The starting design was an antibody Fv that sat against the bacterial sulfur reduction protein DsrE, gripping it with the three heavy-chain CDR loops. All structures and binding outcomes here are computer predictions, not measurements.

Target: MNVLFIISSDDGETIYNAMRLANVAVKKGDEVRVFMLGKGVLFERAGSEPFDVMGQINQFEGDFYV

Starting design: VH: EVQLVESGGGLVQPGGSLRLSCAASGFESELKPMSWVRQAPGKGPEWVANIGIFGGGIHYVDSVKGRFTISRDNAKNSLYLQMNSLRAEDTAVYYCARGKGSRRLFYYWGQGTLVTVSS VL: DIQMTQSPSSLSASVGDRVTVTCRASEFISNDLNWYQQKPGKAPKVLIYAADKLESGVPSRFSGSGSGTDFTLTISSLQPEDFATYYCQQYYDDSWTFGQGTKLEIK

The predicted pose of the binder on its target:
């Protein structure tokens, strides 16, 4: 299955959970693309405990676009 | 056209150090995890290290932990392997590699750079 | 680490033959197995992923099968360009282990 995530929020919990779902989809065998757009380009500063945004992004094995 | 080009291999004595580089070009704007894979003469490939898209999520094969450091510079489209405390058993052709799509595999490979560790 | 054992270590065959290569994992790896082809002086090339899925651009004479611990690569009608070394590689865990290879030689 082909799955596209478009992330336009700078909310850390939202980005974290979107990326967690993207990682689950990859493990299920889906072809996953993630696009960071708008406020989503602020993802590097969006995380805070317990929302390790960059941890989820660094384990992502699909195609990641900024 | 997609290319991965390794450099920095050579002859070094046991205990020595080398720094390998891999220049990537021709990829679209997507970011992907990257790996070093080595192949000793007459042997099968051995995965060495992997690094996530922004430099986290790093993993090593047990035989190189504490001696090798993988890193990347996305602005330069480059991957690095700092190899310290080299041993004869580290002698191999070293490849940089990455996947394609969402598949866990090594689809793109460079030509490799030879590292020889001997007295 | 999950060990990957290939059989046979080498094989002689003629153009047109049906060839089968096996790979056994030391523990359950589901279908998390790739097959690669490597010719002398070149990097490996992906043939099969997810045990049985043919990579784009790979001839349909190549096929893969198996799950769990026992896997098979088959070449239905051997061509001159198929003489190479074949490797399996598991990705079930983070060790990414390759088999030792099967060298396929011209008879």
């Amino acid at each position: 299955m082909n799955v596209l995530f478009i992330i336009s929020s700078d909310d850390g919990e939202t980005i974290y959970n979107a990326m967690r779902l993207a990682n689950v989809a990859v493990k299920k065998g889906d072809e996953v693309r993630v696009f960071m757009l708008g406020k989503g380009v602020l993802f590097e500063r969006a995380g805070s405990e317990p929302f390790d945004v960059m941890g989820q992004i660094n384990q992502f094995e699909g195609d990641f676009y900024v | 056209e997609v290319q991965l080009v390794e450099s920095g291999g050579g002859l070094v004595q046991p205990g020595g150090s080398l720094r390998l580089s891999c220049a990537a070009s021709g990829f679209e704007s997507e970011l992907k995890p990257m790996s070093w894979v080595r192949q000793a003469p007459g042997k099968g490939p051995e995965w060495v290290a992997n690094i996530g898209i922004f430099g986290g999520g790093i993993h090593y094969v047990d035989s190189v932990k504490g001696r090798f450091t993988i890193s990347r510079d996305n602005a330069k489209n480059s991957l690095y392997l700092q190899m310290n405390s080299l041993r004869a058993e580290d002698t191999a052709v070293y490849y940089c590699a990455r996947g394609k799509g969402s598949r866990r595999l090594f689809y793109y490979w460079g030509q490799g750079t030879l590292v020889t560790v001997s007295s | 680490d999950i060990q990957m054992t290939q059989s046979p270590s080498s094989l002689s065959a003629s153009v047109g033959d049906r060839v089968t290569v096996t790979c056994r994992a030391s523990e359950f790896i589901s279908n998390d197995l790739n097959w690669y082809q490597q010719k002398p002086g070149k990097a490996p090339k992906v043939l099969i992923y997810a045990a049985d899925k043919l990579e784009s651009g790979v001839p349909s004479r190549f096929s893969g099968s198996g799950s769990g611990t026992d896997f098979t690569l088959t070449i239905s009608s051997l061509q001159p360009e198929d003489f190479a070394t074949y490797y399996c590689q598991q990705y079930y865990d983070d060790s990414w282990t390759f088999g030792q290879g099967t060298k396929l030689e011209i008879k």

Antibody residues are marked HC (heavy chain) or LC (light chain) and numbered sequentially along each chain; unmarked residues belong to the target. CDR-H1 lay along E61 and the D63–Y65 strand. CDR-H2 hydrogen-bonded to N58 through its backbone and set HC F54 against F43, M54, I57 and F64. CDR-H3 reached V26, E31, V32 and E61.

The first mutant combined HC P33R and HC I53P. The proline had rested against E61, while the isoleucine had touched I57 and F64 and hydrogen-bonded to N58 through its backbone. As far as predicted binding went, the pair was beneficial, and it became the incumbent. HC R33 hydrogen-bonded to the N58 backbone and lay against F60 and E61, while HC P53 met I57 and N58. Arginine plausibly suited this acidic loop, though the swaps were not separated.

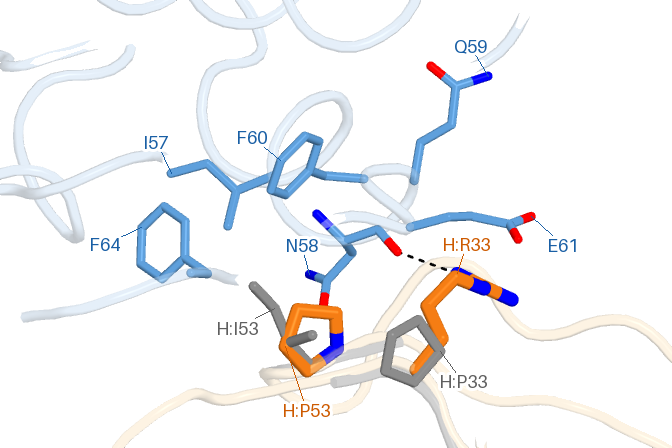
HC I53P and HC P33R near I57–E61 and F64, with old side chains gray, new ones orange and target residues blue. Throughout, dashed lines are the polar contacts of just the one model drawn; the text counts only contacts that most of the models share.

HC E30Y came with LC S95T. The glutamate had touched Y65 and sat close to the like-charged D63; the serine had no stable contact. The mutant was likely beneficial for binding relative to the incumbent, and both swaps were kept. HC Y30 touched D63 and Y65, while LC T95 made no lasting contact. Relief of charge repulsion was the most plausible reason.

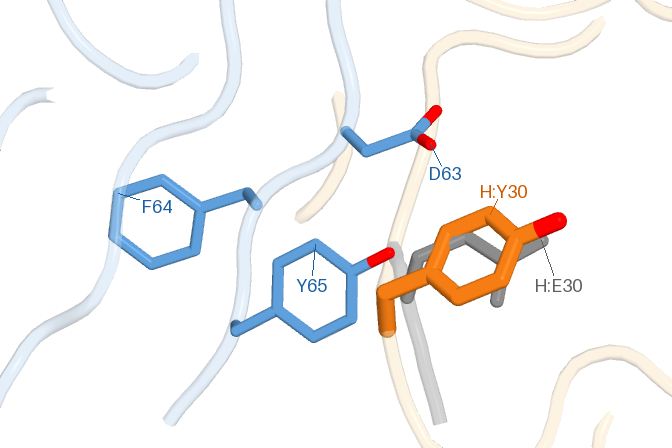
HC E30Y beside D63, F64 and Y65.

HC G56L and HC G57A altered CDR-H2, where the first glycine's backbone bonded to N58 and the second grazed it. This variant was expected to bind more weakly than the incumbent. Both new side chains met N58, and the leucine also reached M54, but HC R33 lost its hold on N58 and F60. The added bulk may have displaced neighbouring contacts.

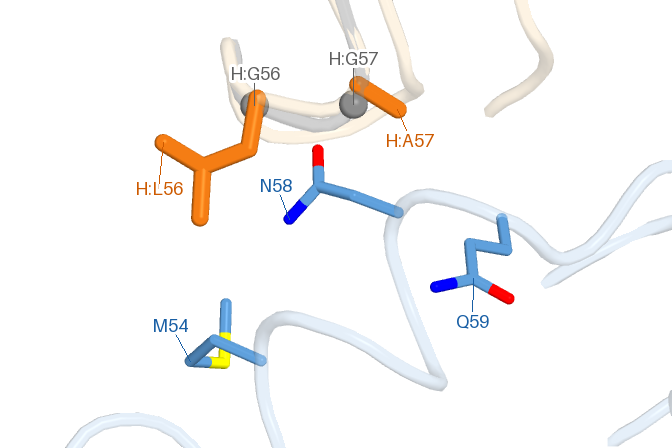
HC G56L and HC G57A with M54, N58 and Q59.

HC Y30W arrived with LC S30D, LC Y92D and LC W96L. The HC tyrosine had touched D63 and Y65; of the LC residues, only the tryptophan had even brushed the target, at E61. In the model, the set helped binding and was carried forward. None of the new residues made a steady contact, but CDR-H1 rearranged. HC E28 bonded to Y65, HC S29 bonded to the F64 backbone, and HC L31 traded its backbone bond with F64 for packing. The benefit was probably indirect and could not be assigned to one swap.

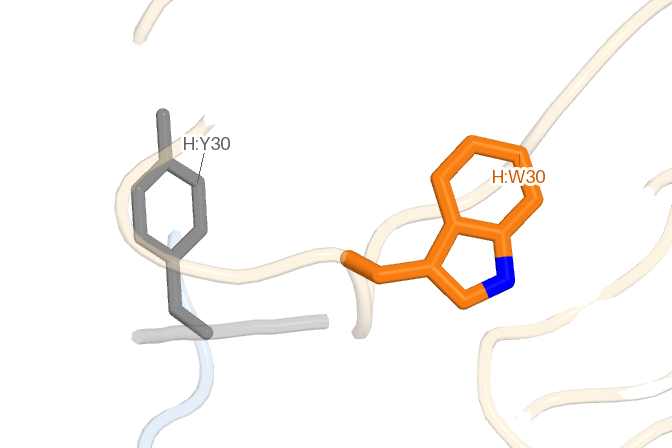
HC Y30W, with the old binder laid onto the new pose and no target residue close enough to draw.

HC R33N and HC G56Y replaced the arginine that spanned N58, F60 and E61, and a glycine bonded to N58. They produced much weaker predicted binding. The asparagine bonded to the F60 backbone but could not replace the arginine's salt bridge with E61, and the tyrosine touched N58 without the glycine's hydrogen bond. Either loss could have mattered.

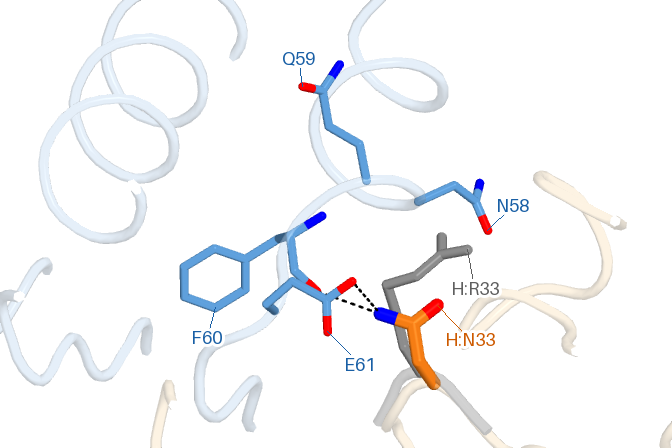
HC R33N beside N58, Q59, F60 and E61.

HC K32S was paired with HC G52M. The lysine had formed a salt bridge with D63 and bonded to the E61 and G62 backbone; the glycine had skimmed N58. For predicted binding, the pair was strongly detrimental. Serine scarcely reached D63, while methionine lay over N58, Q59 and E61, and HC R33 lost contacts there. Lost charge pairing and crowding were both plausible causes.

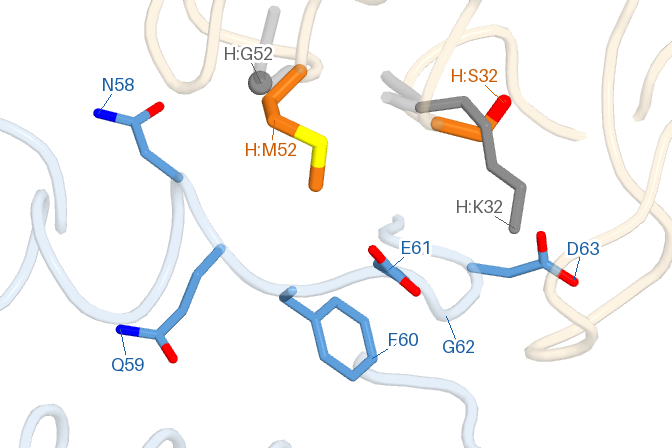
HC G52M and HC K32S along N58–D63.

HC G52S and HC S102R changed that same glycine and the CDR-H3 serine, which touched V26 and hydrogen-bonded to E31 and the V32 backbone. The mutant was likely very detrimental to binding. HC S52 bonded to N58 and HC R102 paired with E31, but the original serine's bonds disappeared, as did the salt bridge between HC R33 and E61. Complementary charge apparently could not make up for the disturbed fit.

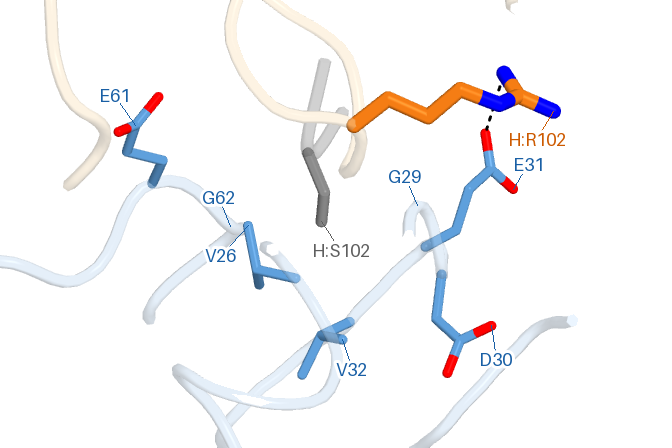
HC S102R near V26, G29–V32, E61 and G62.

HC G52L and HC S102F revisited the glycine near N58 and the serine bonded to E31 and V32. The model expected this variant to bind far more weakly. Leucine touched Q59, and phenylalanine spread across E31–R33, G62 and D63. The serine's hydrogen bonds vanished, along with those from HC K32 to E61 and G62, suggesting that greasy bulk was a poor substitute on this polar surface.

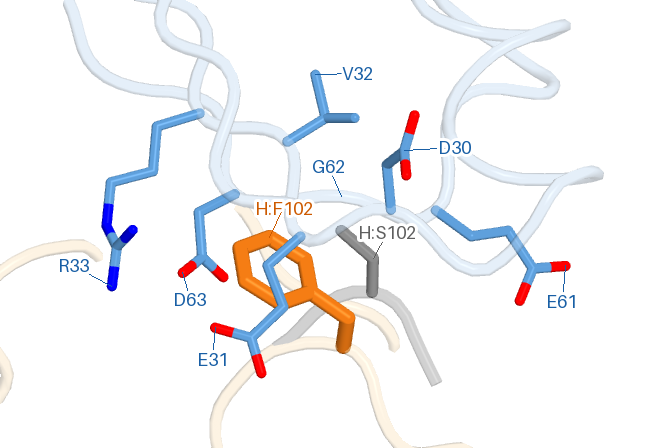
HC S102F among D30–R33 and E61–D63.

HC S29G, HC L31I, HC G101Q and HC S102G came together. The first two positions had held the F64–Y65 strand, the glycine had hovered near E31 and E61–D63, and HC S102 had gripped E31 and V32. The set badly hurt computed binding. HC I31 and HC G102 made backbone bonds to F64 and D63 respectively, but HC G29 lost contact and HC Q101 only grazed the target. Removing both serines probably loosened two anchoring points.

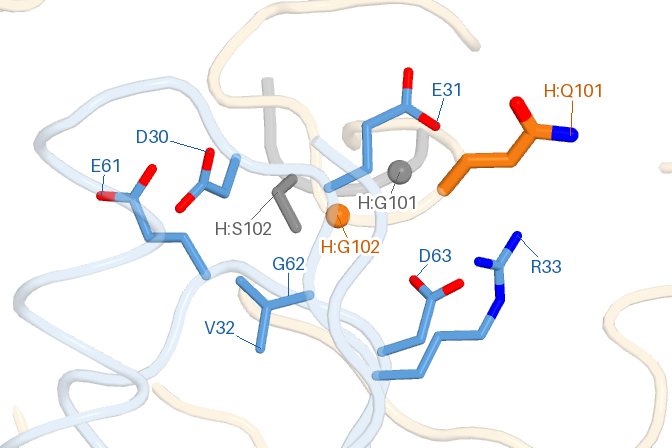
HC S102G and HC G101Q near D30–R33 and E61–D63.

HC G52R, HC P53V, HC G56L and HC R104V replaced three CDR-H2 residues around I57 and N58, plus an arginine salt-bridged to E61. They gave far weaker modelled binding. HC R52 made its own bridge to E61 and bonded to the N58 and Q59 backbone. However, HC V53 only brushed N58, HC L56 lacked the glycine's bond and HC V104 lost contact. The new arginine may also have competed with HC R33, which let go of N58 and F60.

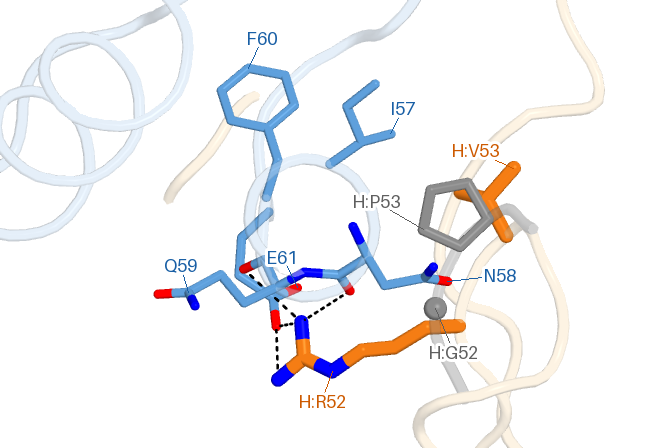
HC G52R and HC P53V beside I57–E61.

HC L31E, HC R33W, HC F54Y and HC S102D changed residues that had engaged F64, the E61 loop, the hydrophobic patch and E31, respectively. The combination was predicted to be highly detrimental. The model could not place this mutant reliably, so no contacts could explain the result. Adding acids against an acidic surface was one possible cause.

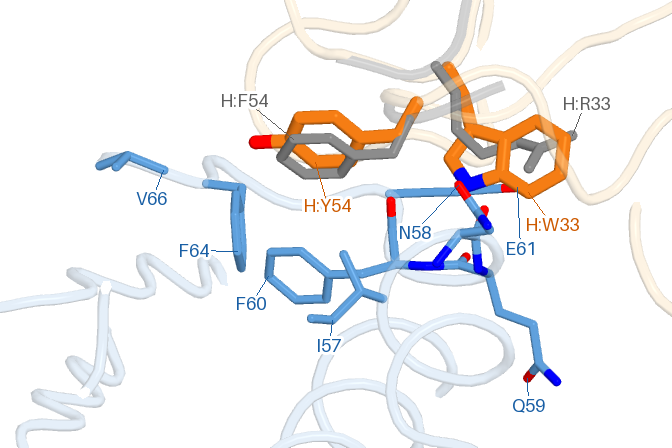
HC F54Y and HC R33W with I57–E61, F64 and V66.

HC P53I and HC G101L replaced the proline against I57 and N58 and the glycine lightly touching E31 and E61–D63. Relative to the incumbent, they were likely detrimental to binding. Isoleucine bonded to N58 through its backbone and reached F60 and F64, while leucine met E31. HC E28 and HC S29 released the F64–Y65 strand, which perhaps outweighed those gains.

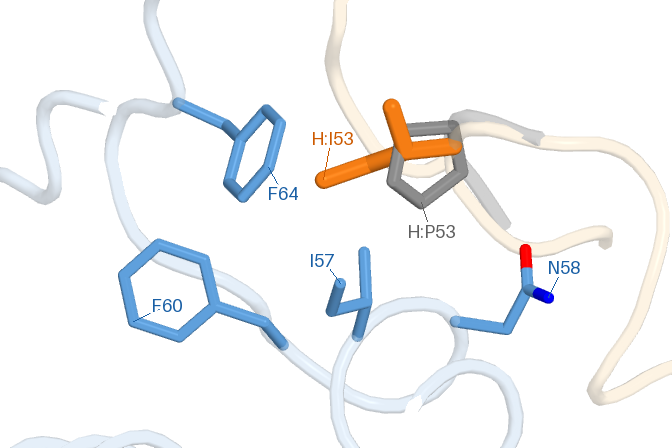
HC P53I with I57, N58, F60 and F64.

HC R33I, HC G52F, HC G101R and HC R104D replaced both arginines paired with E61 and two glycines that made only glancing contact. Much weaker binding was expected of this variant. Isoleucine touched E61, phenylalanine covered N58–E61, HC R101 met E31, and the aspartate found no partner. Losing both salt bridges to E61 probably contributed.

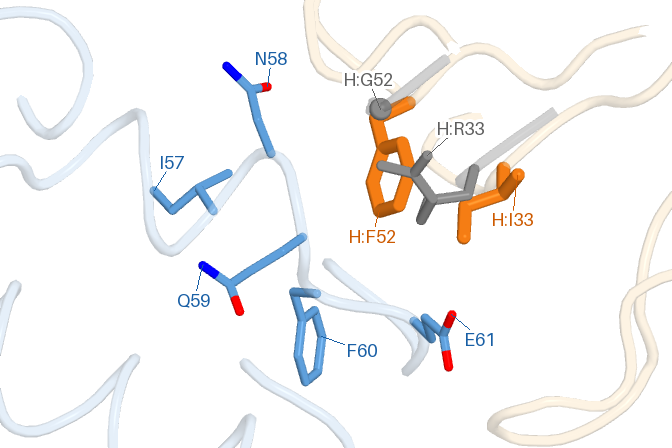
HC R33I and HC G52F along I57–E61.

HC R33P and HC P53I restored the starting residues in place of the arginine on N58, F60 and E61 and the proline on I57 and N58. The reversal hurt predicted binding. Proline touched only E61, and although isoleucine regained F64 and its bond to N58, HC E28 and HC S29 again left the strand. This supported the first mutant's pairing without separating its members.

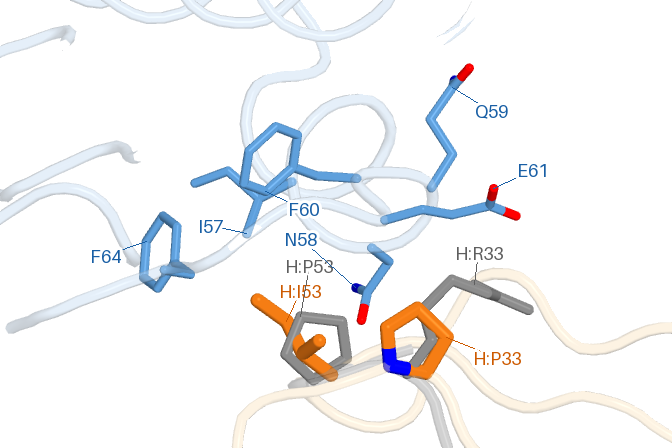
HC P53I and HC R33P near I57–E61 and F64.

HC P53R and HC S102D replaced the proline beside I57 and N58 and the serine bonded to E31 and V32. The result was far weaker computed binding. Arginine bonded to the backbone of I57, F60 and G62, but aspartate sat against the like-charged E31 without the serine's hydrogen bonds. Their loss, compounded by repulsion, was a likely cause.

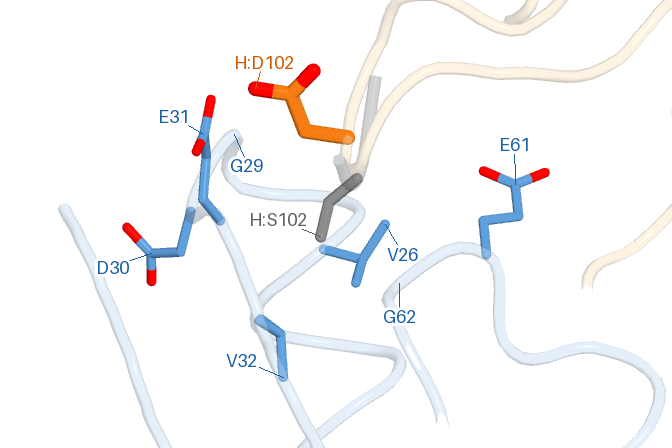
HC S102D near V26, G29–V32, E61 and G62.

HC G55Y and HC G57Q replaced one glycine whose backbone bonded to N58 and another that grazed it. As far as modelled binding went, the pair was detrimental. Tyrosine kept the backbone bond and glutamine met N58 and Q59, but HC R33 slipped off F60 and HC P53 off I57. Larger side chains may have unseated the loop.

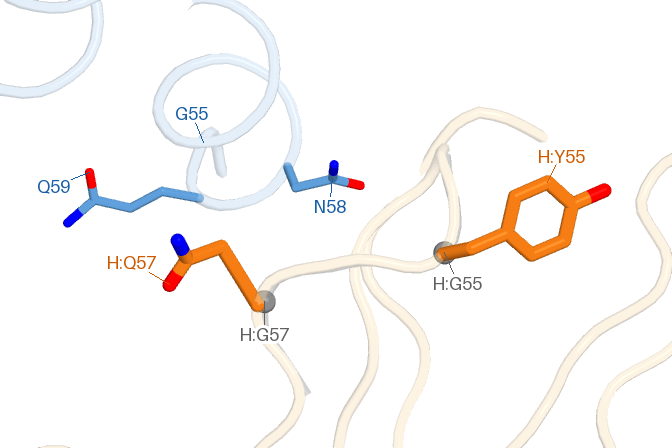
HC G57Q and HC G55Y beside the target's G55, N58 and Q59.

The fourth mutant remained the best design, with a confidently modelled interface and far better predicted binding than the start. It carried HC E30W, HC P33R, HC I53P, LC S30D, LC Y92D, LC S95T and LC W96L.

Final design: VH: EVQLVESGGGLVQPGGSLRLSCAASGFESWLKRMSWVRQAPGKGPEWVANIGPFGGGIHYVDSVKGRFTISRDNAKNSLYLQMNSLRAEDTAVYYCARGKGSRRLFYYWGQGTLVTVSS VL: DIQMTQSPSSLSASVGDRVTVTCRASEFIDNDLNWYQQKPGKAPKVLIYAADKLESGVPSRFSGSGSGTDFTLTISSLQPEDFATYYCQQYDDDTLTFGQGTKLEIK

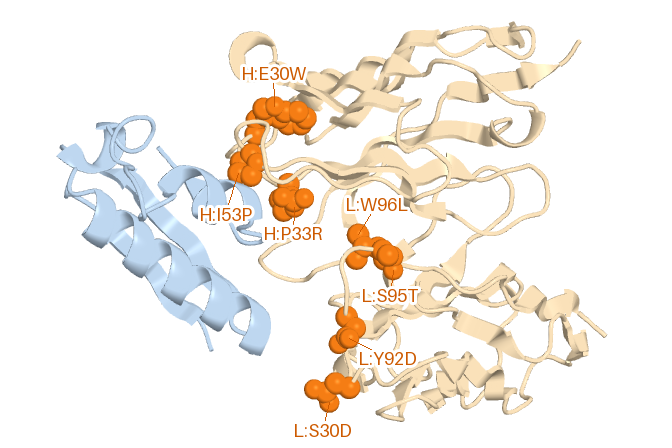
The final complex, with the target pale blue, the binder pale orange and side chains that differ from the start as orange spheres.

For this target, the predictions favored basic side chains facing the acidic surface: HC K32 at D63, HC R33 and HC R104 at E61, and HC R103 at E31. They favored an aromatic HC F54 on the hydrophobic patch of F43, M54, I57 and F64, with HC P53 beside it and the backbone of HC F54–G56 bonding to N58. HC E28 and HC S29 supplied hydrogen bonds to the F64–Y65 strand, HC L31 added nonpolar contact with F64, and the small, polar HC S102 fitted against E31 and V32.

The predictions disfavored acids close to E31 or D63, loss of the salt bridges, replacement of HC S102, and side chains in place of the glycines at HC 52, 55–57 and 101. Because swaps always came in groups, these preferences were inferred from recurring patterns. New contacts often came at the expense of existing ones, so the predictions favored keeping all three HC loops seated together.